User: The target is a PIN domain-containing protein from Pyrobaculum, possibly just one domain of it. Where does this 63-residue minibinder sit on it?

Target: MRVVVDASVVVKWAVPEPYSQEARKLRNDHLLGRVKAVAPPCLWLEVASALRKYVIRGVLPNDKALTAAELLYQTEVEIEEVDPRQVLATAVNQS

Starting binder: MRISFAQILRHIALAVRVNRRSPDVKAVLGPFDRDSRRPFVVRFDRRGRIRLSDPLREALRRA

Predicted complex (target, then binder):
């Protein structure tokens, strides 16, 4: 099973904050090979942006944010591009 | 952290693409940090039609 995830889900895999049990289950299933997490190429930039916001807000020390970024990258979420025309078609169909 | 409207659409489009190649796919997207019981979920029915969770459908209508 493949599971498409976004940065908000992936960040919860490493940040010590209150988060849903669903995010933790997905992390464990991905690490165990039960599912394969997939995301667009912007994932890692958005994860970096989220971690920076946690540091600025005092939620996370800077050294812990750097460690989290490395650990999340090492989970090997599969990166897959989507054609911008398919994104536009999705926008029209979901209006 | 909250997923943006543009990123919701991009992730839905990716889920559609992945489902065409290998059926048995879903998407699980924020916002977990407001309500642990209300993730945005995209699933596909047996005909391959997209099914959006209620929170996701509501979020798309407001955008």
């Amino acid at each position: 099973m493949r599971v498409v995830v976004d940065a908000s889900v992936v960040v919860k895999w490493a940040v010590p904050e209150p988060y849903s049990q669903e995010a933790r289950k997905l992390r464990n299933d991905h690490l165990l090979g039960r599912v394969k997490a997939v995301a667009p190429p912007c994932l890692w930039l958005e994860v970096a942006s989220a971690l920076r916001k946690y540091v600025i807000r005092g939620v996370l020390p800077n050294d812990k944010a750097l460690t989290a970024a490395e650990l999340l990258y090492q989970t090997e979420v599969e990166i897959e591009e989507v054609d911008p025309r398919q994104v536009l078609a999705t926008a029209v169909n979901q209006s | 952290m909250r997923i943006s409207f543009a990123q919701i659409l991009r992730h839905i489009a990716l889920a559609v693409r992945v489902n065409r190649r290998s059926p048995d796919v879903k998407a699980v997207l924020g916002p977990f940090d407001r309500d642990s019981r209300r993730p945005f979920v995209v699933r596909f029915d047996r005909r391959g039609r997209i099914r959006l969770s209620d929170p996701l459908r509501e979020a798309l209508r407001r955008a």

Reply: The site includes the target's first strand, Arg2 to Val5, loops around Pro40 and Glu80, and neighbouring helices. The binder pairs a strand with that strand and lays its first helix alongside. All structures and outcomes here are computed, and none is measured.

User: What does Q7R+L9G+I12V+G30Q do?

Reply: Predicted binding is greatly reduced. The original side chains contact target Glu46, Thr90 and Ala91, while binder Gly30 hydrogen-bonds through its backbone to target Asp6 and Ser8. The variant has no reliable placement, leaving the cause open.

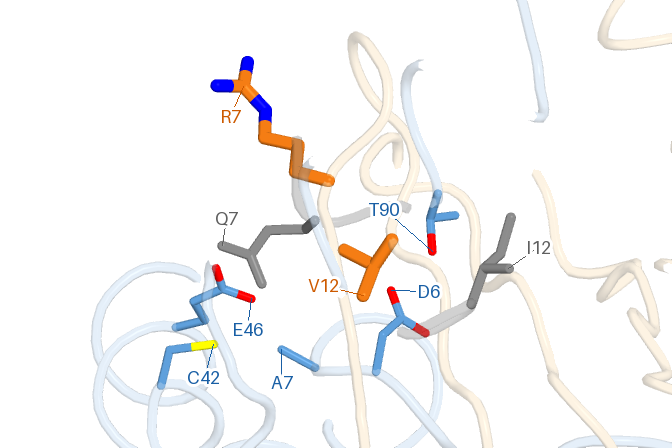
Q7R and I12V overlaid on the earlier pose, old side chains gray and new orange, with target Glu46 and Thr90 in blue. Dashes in these pictures mark polar contacts in a single prediction; a bond that most other predictions lack is treated as absent in the text.

User: And R10H+R21G+D24N+K26D?

Reply: It ranks far lower, with no dependable pose. Binder Arg10 and Arg21 form salt bridges with target Glu81 and Glu80, so removing both plausibly weakens the charge match.

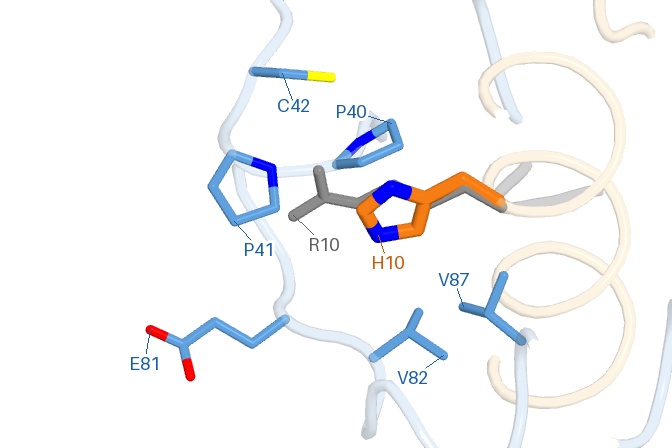
R10H near target Pro40, Glu81 and Val87.

User: How about V25A+K26M?

Reply: Predicted binding is improved, making this the incumbent, the design that further mutations build on. Binder Met26 keeps lysine's backbone bonds to target Arg2 and Val4, and may better suit the nonpolar target Met1 and Val3. Binder Ala25 only grazes target Arg2, while binder Ala15 and Ile50 gain contacts with target Val4 and Gln94. Neither mutation can be credited alone.

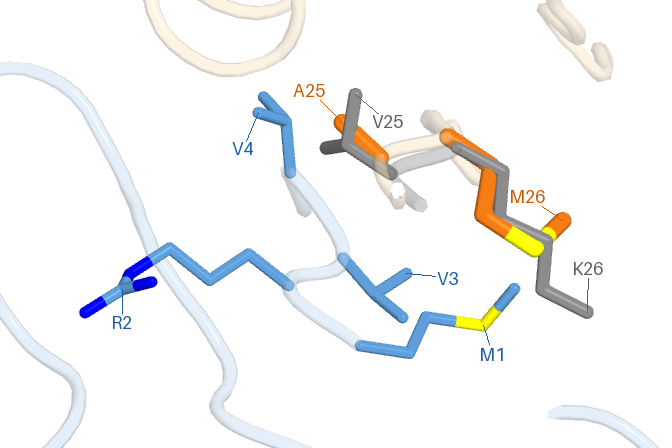
K26M and V25A beside target Met1 through Val4.

User: What about R10K+R34K?

Reply: Predicted binding is essentially unchanged, so the incumbent stays. Binder Lys10 keeps the contact with target Pro40 and adds Val82, and binder Lys34 newly reaches target Tyr19. Both mutations preserve a long, positive side chain.

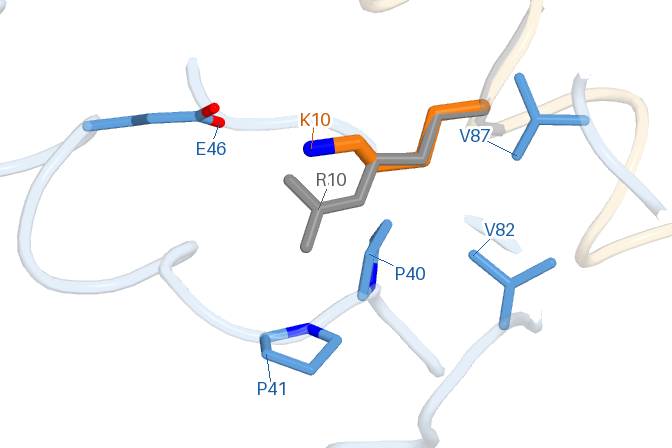
R10K near target Pro40 and Val82.

User: How does M1R+A13I fare?

Reply: Predicted affinity is much lower. Binder Met1 rests against target Ala7, Ser8 and Ala50, whereas arginine sits near target Lys12 and may be repelled. Binder Ile13 reaches beyond target Val87 to Val82, Gln86 and Thr90, but binder Ile12 and Ile50 lose their contacts.

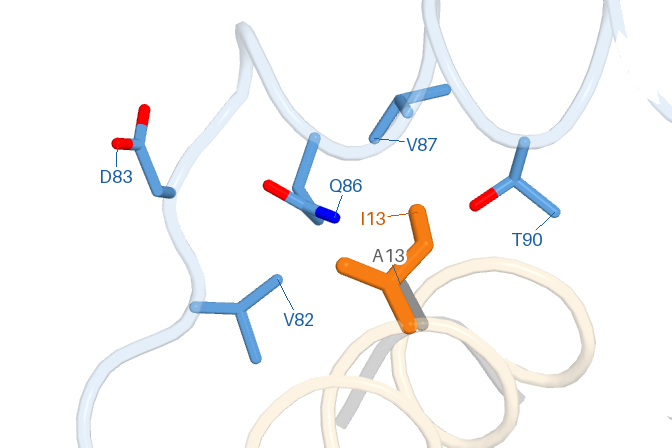
A13I among target Val82, Gln86, Val87 and Thr90.

User: And L14N+L29N?

Reply: This step is predicted to be very harmful, and leaves the pose uncertain. Binder Leu14 lies against target Val4, Ala39, Pro40 and Glu80, and binder Leu29 against target Val5 and Asp6. Polar asparagine probably fits these largely nonpolar contacts poorly.

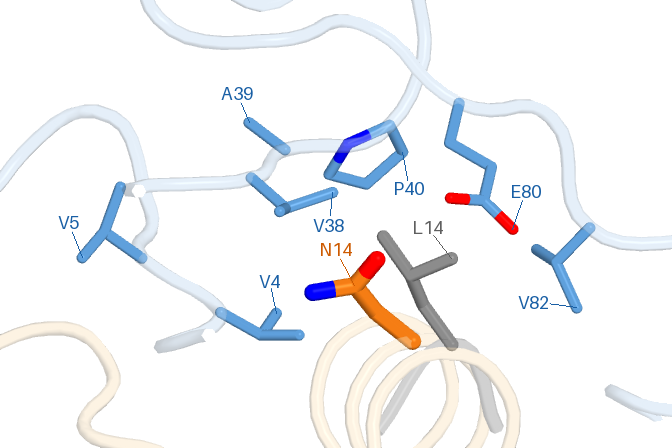
L14N overlaid on the earlier pose, near target Val4, Ala39 and Pro40.

User: What happens with H11Y+L29V?

Reply: The design ranks far lower and cannot be placed reliably. Binder His11 nestles against target Val4, Asp6 and Pro40 and hydrogen-bonds to the Val5 backbone. Tyrosine may not reproduce that geometry, though shortening binder Leu29 could also matter.

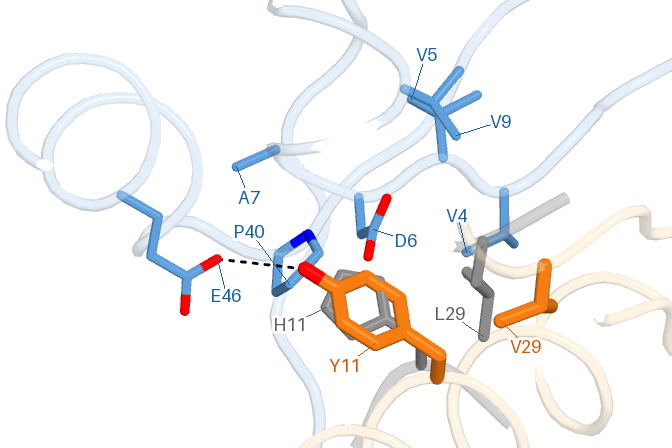
H11Y and L29V near target Val5, Asp6 and Pro40.

User: What about I12L+M26L?

Reply: Predicted binding is sharply reduced. Binder Leu12 makes less contact with target Thr90 than isoleucine does, and binder Leu9 loses it. Binder Leu26 still meets target Met1 and Val3, but binder positions 24 and 26 lose their backbone bonds to target Arg2. Shape seems to matter even among nonpolar residues.

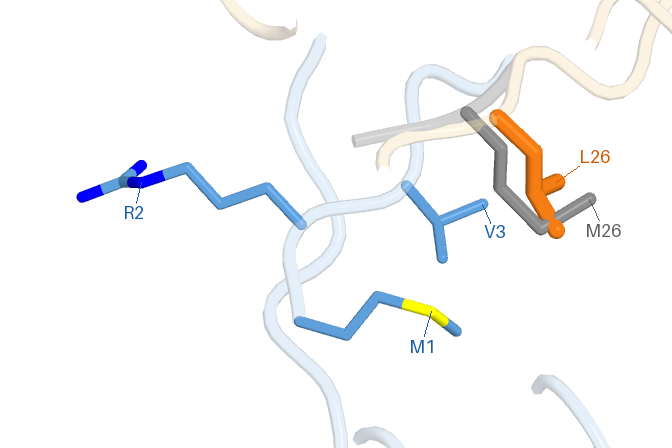
M26L beside target Met1, Arg2 and Val3.

User: And L9F+A13L+R21K+R37M?

Reply: It ranks much lower. Binder Leu13 and Lys21 retain their partners, target Val87 and Glu80, and binder Met37 reaches target Ser20. However, binder positions 9 and 12 largely leave target Thr90 and Ala91, suggesting that added bulk disturbs the fit between the helices.

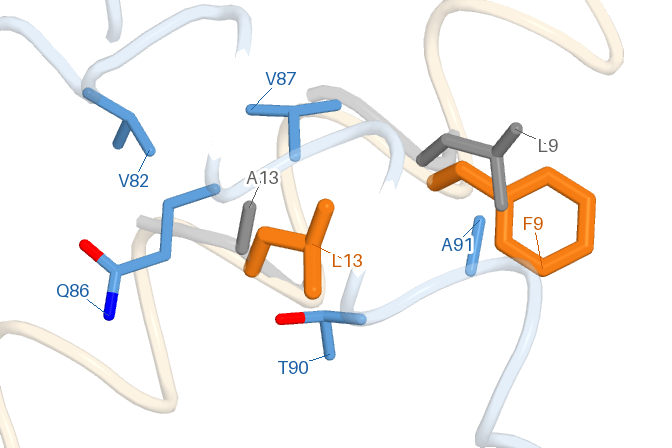
A13L and L9F near target Val87, Thr90 and Ala91.

User: How does H11Y+M26Y do?

Reply: Predicted affinity is lower. Binder Tyr26 keeps methionine's contacts, but binder Tyr11 trades the hydrogen bond to the target Val5 backbone for one to Glu46. The binder's N-terminus also loses contacts with target Asp6, Ser8 and Ala50.

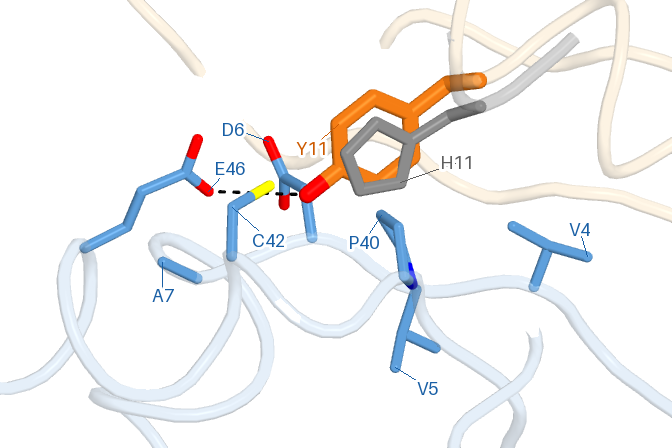
H11Y near target Val5, Asp6 and Glu46.

User: What about V18I+D24P+R37E+R51V?

Reply: It ranks higher and becomes the incumbent. The larger binder Ile18 keeps target Arg2 and adds Val38, a possible source of the gain. Binder Pro24 stays against target Met1, though the backbone bond to target Arg2 disappears. Binder Glu37 just brushes target Glu22, and binder position 51 still has no stable contact.

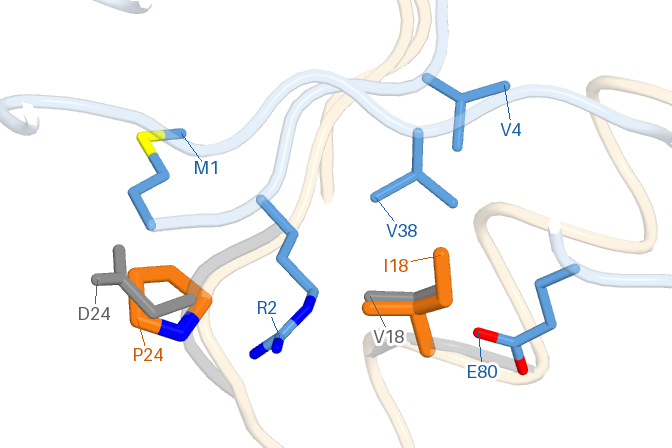
V18I and D24P near target Met1, Arg2 and Val38.

User: And R2A+I12M+R21I+A27Y?

Reply: Predicted binding is greatly reduced, with no trustworthy pose. Binder Ile21 cannot keep the salt bridge to target Glu80, and larger or longer residues may crowd target Val4 and Thr90, where binder Ala27 and Ile12 sit.

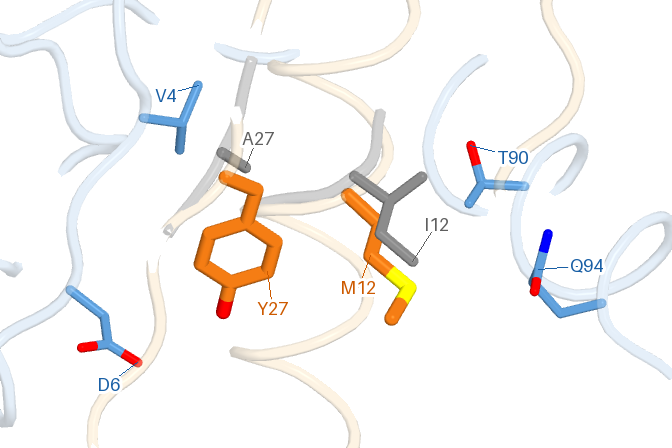
A27Y and I12M near target Val4 and Thr90.

User: What does I3N+A15Y+M26F+E37H do?

Reply: It is predicted to be very harmful, and its placement is unresolved. Binder Ile3 contacts target Asp6, and little binder Ala15 sits against target Val4, perhaps with no room for tyrosine. The ring replacing binder Met26 cannot be judged separately.

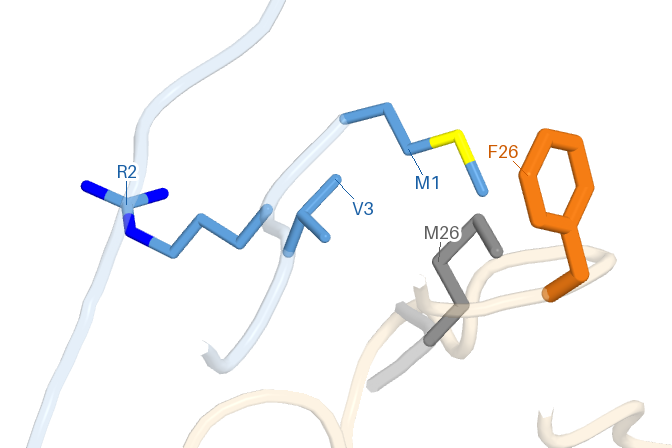
M26F overlaid on the earlier pose, beside target Met1, Arg2 and Val3.

User: How about R38E+L52A?

Reply: Predicted affinity is higher, and both mutations carry forward. Binder Glu38 touches and hydrogen-bonds to target Tyr19, where arginine has no lasting contact, while binder Ala52 gives up a marginal one with target Gln94. Binder Gln7, Arg10 and Ile18 gain interactions with target Glu46, Val82 and Glu80, perhaps helping offset packing lost at target Val4, Val5 and Val9.

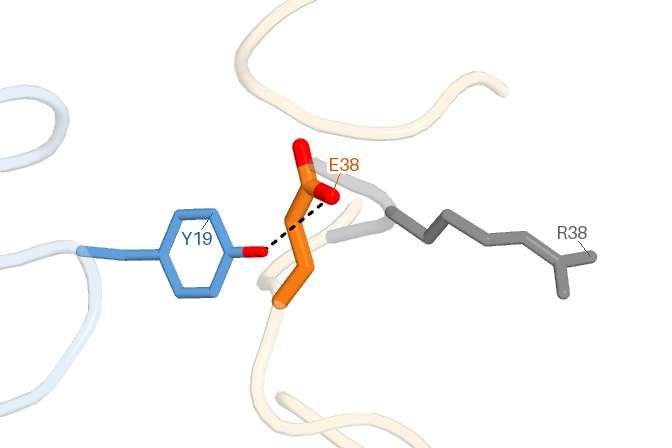
R38E beside target Tyr19, with the old binder overlaid on the new pose.

User: And Q7S+N19A+R43S+S53I?

Reply: This step is predicted to be harmless, but the incumbent stays. Binder Ser7 loses glutamine's hydrogen bond to target Glu46, suggesting that bond is dispensable. The other three positions have no persistent target contact before or after.

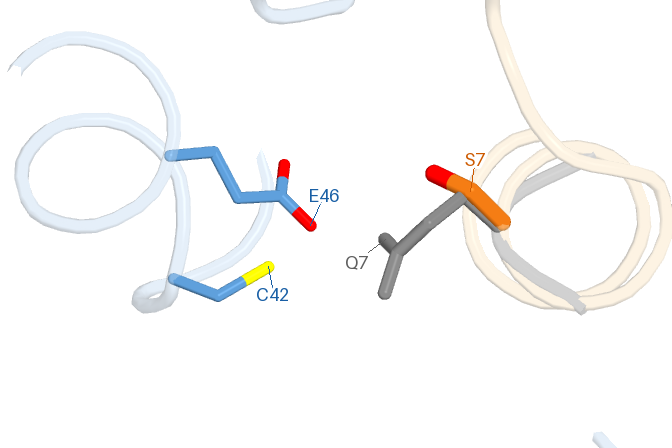
Q7S near target Cys42 and Glu46.

User: What about L9M+L14M+I18T+E38H?

Reply: It ranks far lower, without a reliable pose. The mutations alter nonpolar packing at target Ala91, Val4 and Val38 and replace the hydrogen-bond partner of target Tyr19. Any of these could contribute.

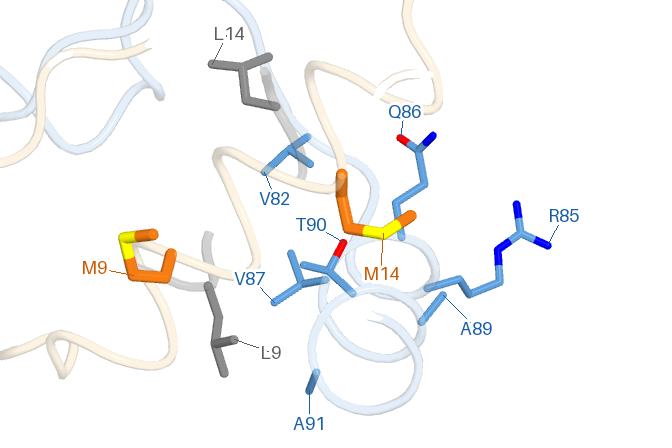
L14M and L9M overlaid on the earlier pose, near target Val82 and Ala91.

User: How does H11Y+A27F fare?

Reply: Predicted binding is strongly reduced. Binder Phe27 meets target Val4 more fully than alanine, but binder Tyr11 again bonds to target Glu46 instead of the Val5 backbone. Binder Met1, Ile3 and Arg10 lose contacts, and binder Asp35 gains hydrogen bonds while approaching the like-charged target Glu17.

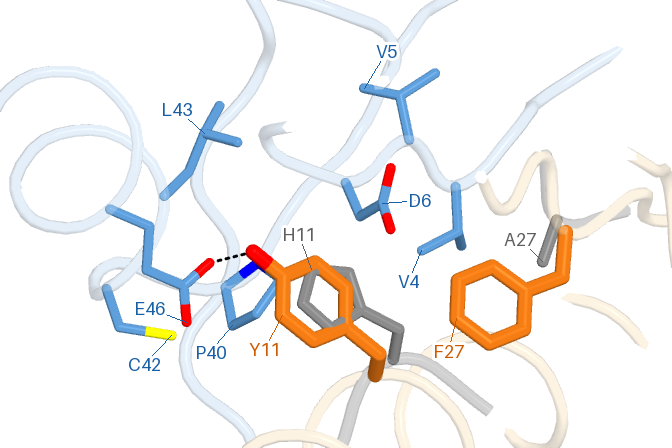
H11Y and A27F near target Val4, Val5 and Glu46.

User: And I18R+M26L?

Reply: Predicted affinity is far lower, and the pose is uncertain. Binder Ile18 lies against target Arg2, Val38 and Glu80, so arginine there might be repelled by target Arg2. Binder Leu26 may contribute too, since it also accompanies lost strand bonds in I12L+M26L.

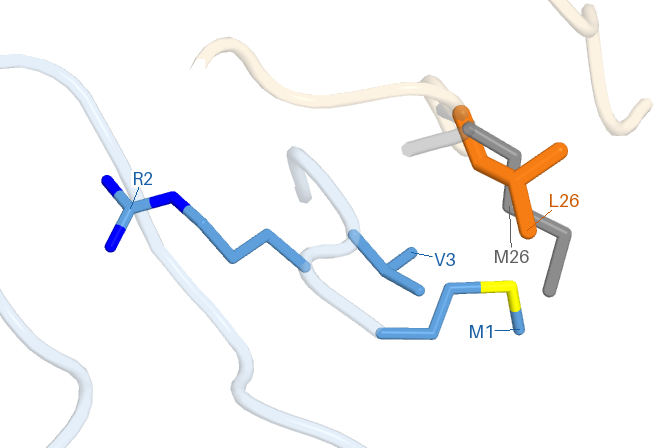
M26L near target Met1, Arg2 and Val3.

User: What about P24D+I50L?

Reply: It ranks lower. Binder Asp24 touches target Met1 as proline does, but binder Leu50 loses isoleucine's backbone hydrogen bond and most of its packing with target Gln94. Binder Arg10 and Ile18 also lose contacts with target Val82 and Glu80.

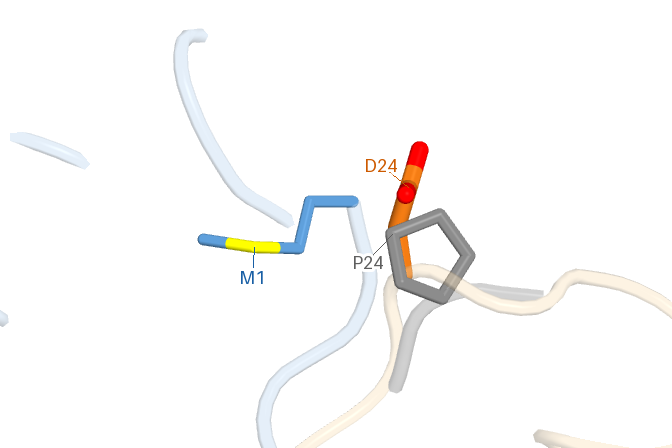
P24D beside target Met1.

User: Which design ranks highest overall?

Reply: The incumbent carrying V18I+D24P+V25A+K26M+R37E+R38E+R51V+L52A. It ranks far above the start, and its interface is predicted with confidence.

Final binder: MRISFAQILRHIALAVRINRRSPPAMAVLGPFDRDSEEPFVVRFDRRGRIVASDPLREALRRA

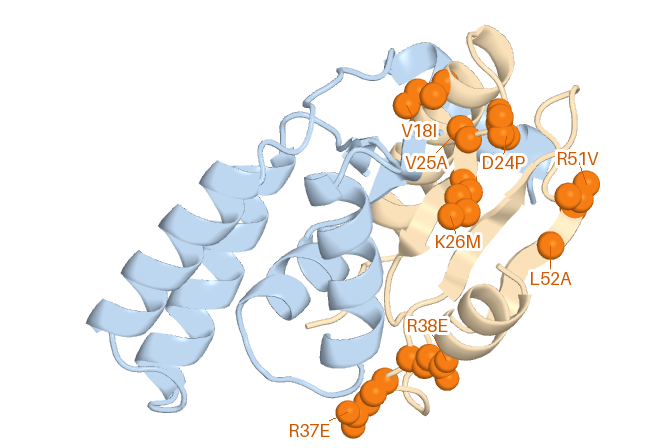
The final complex, target pale blue and binder pale orange, with side chains that differ from the start as orange spheres.

User: What does this target want from a binder?

Reply: The predictions favor a paired strand beside a closely fitted helix. On the strand, binder Met26 and Val28 make backbone bonds to target Arg2 and Val4 and cover target Val3. On the helix, they favor binder His11 bonding to the target Val5 backbone, nonpolar binder Leu14 and Ile18 over target Val4, Val38 and Pro40, and positive side chains at 17 and 21 facing target Glu80. Binder Leu9, Ile12 and small Ala13 fit the target helix from Gln86 to Ala91, while binder position 10 appears to accept arginine or lysine. At the edges, binder Glu38 engages target Tyr19, and binder Ile50 meets target Gln94.

Because mutations come in groups, the cautions are inferences. The predictions favor avoiding tyrosine at binder position 11, leucine at 26, bulk at 13, 15 and 27, and polar or charged replacements at 14 and 18.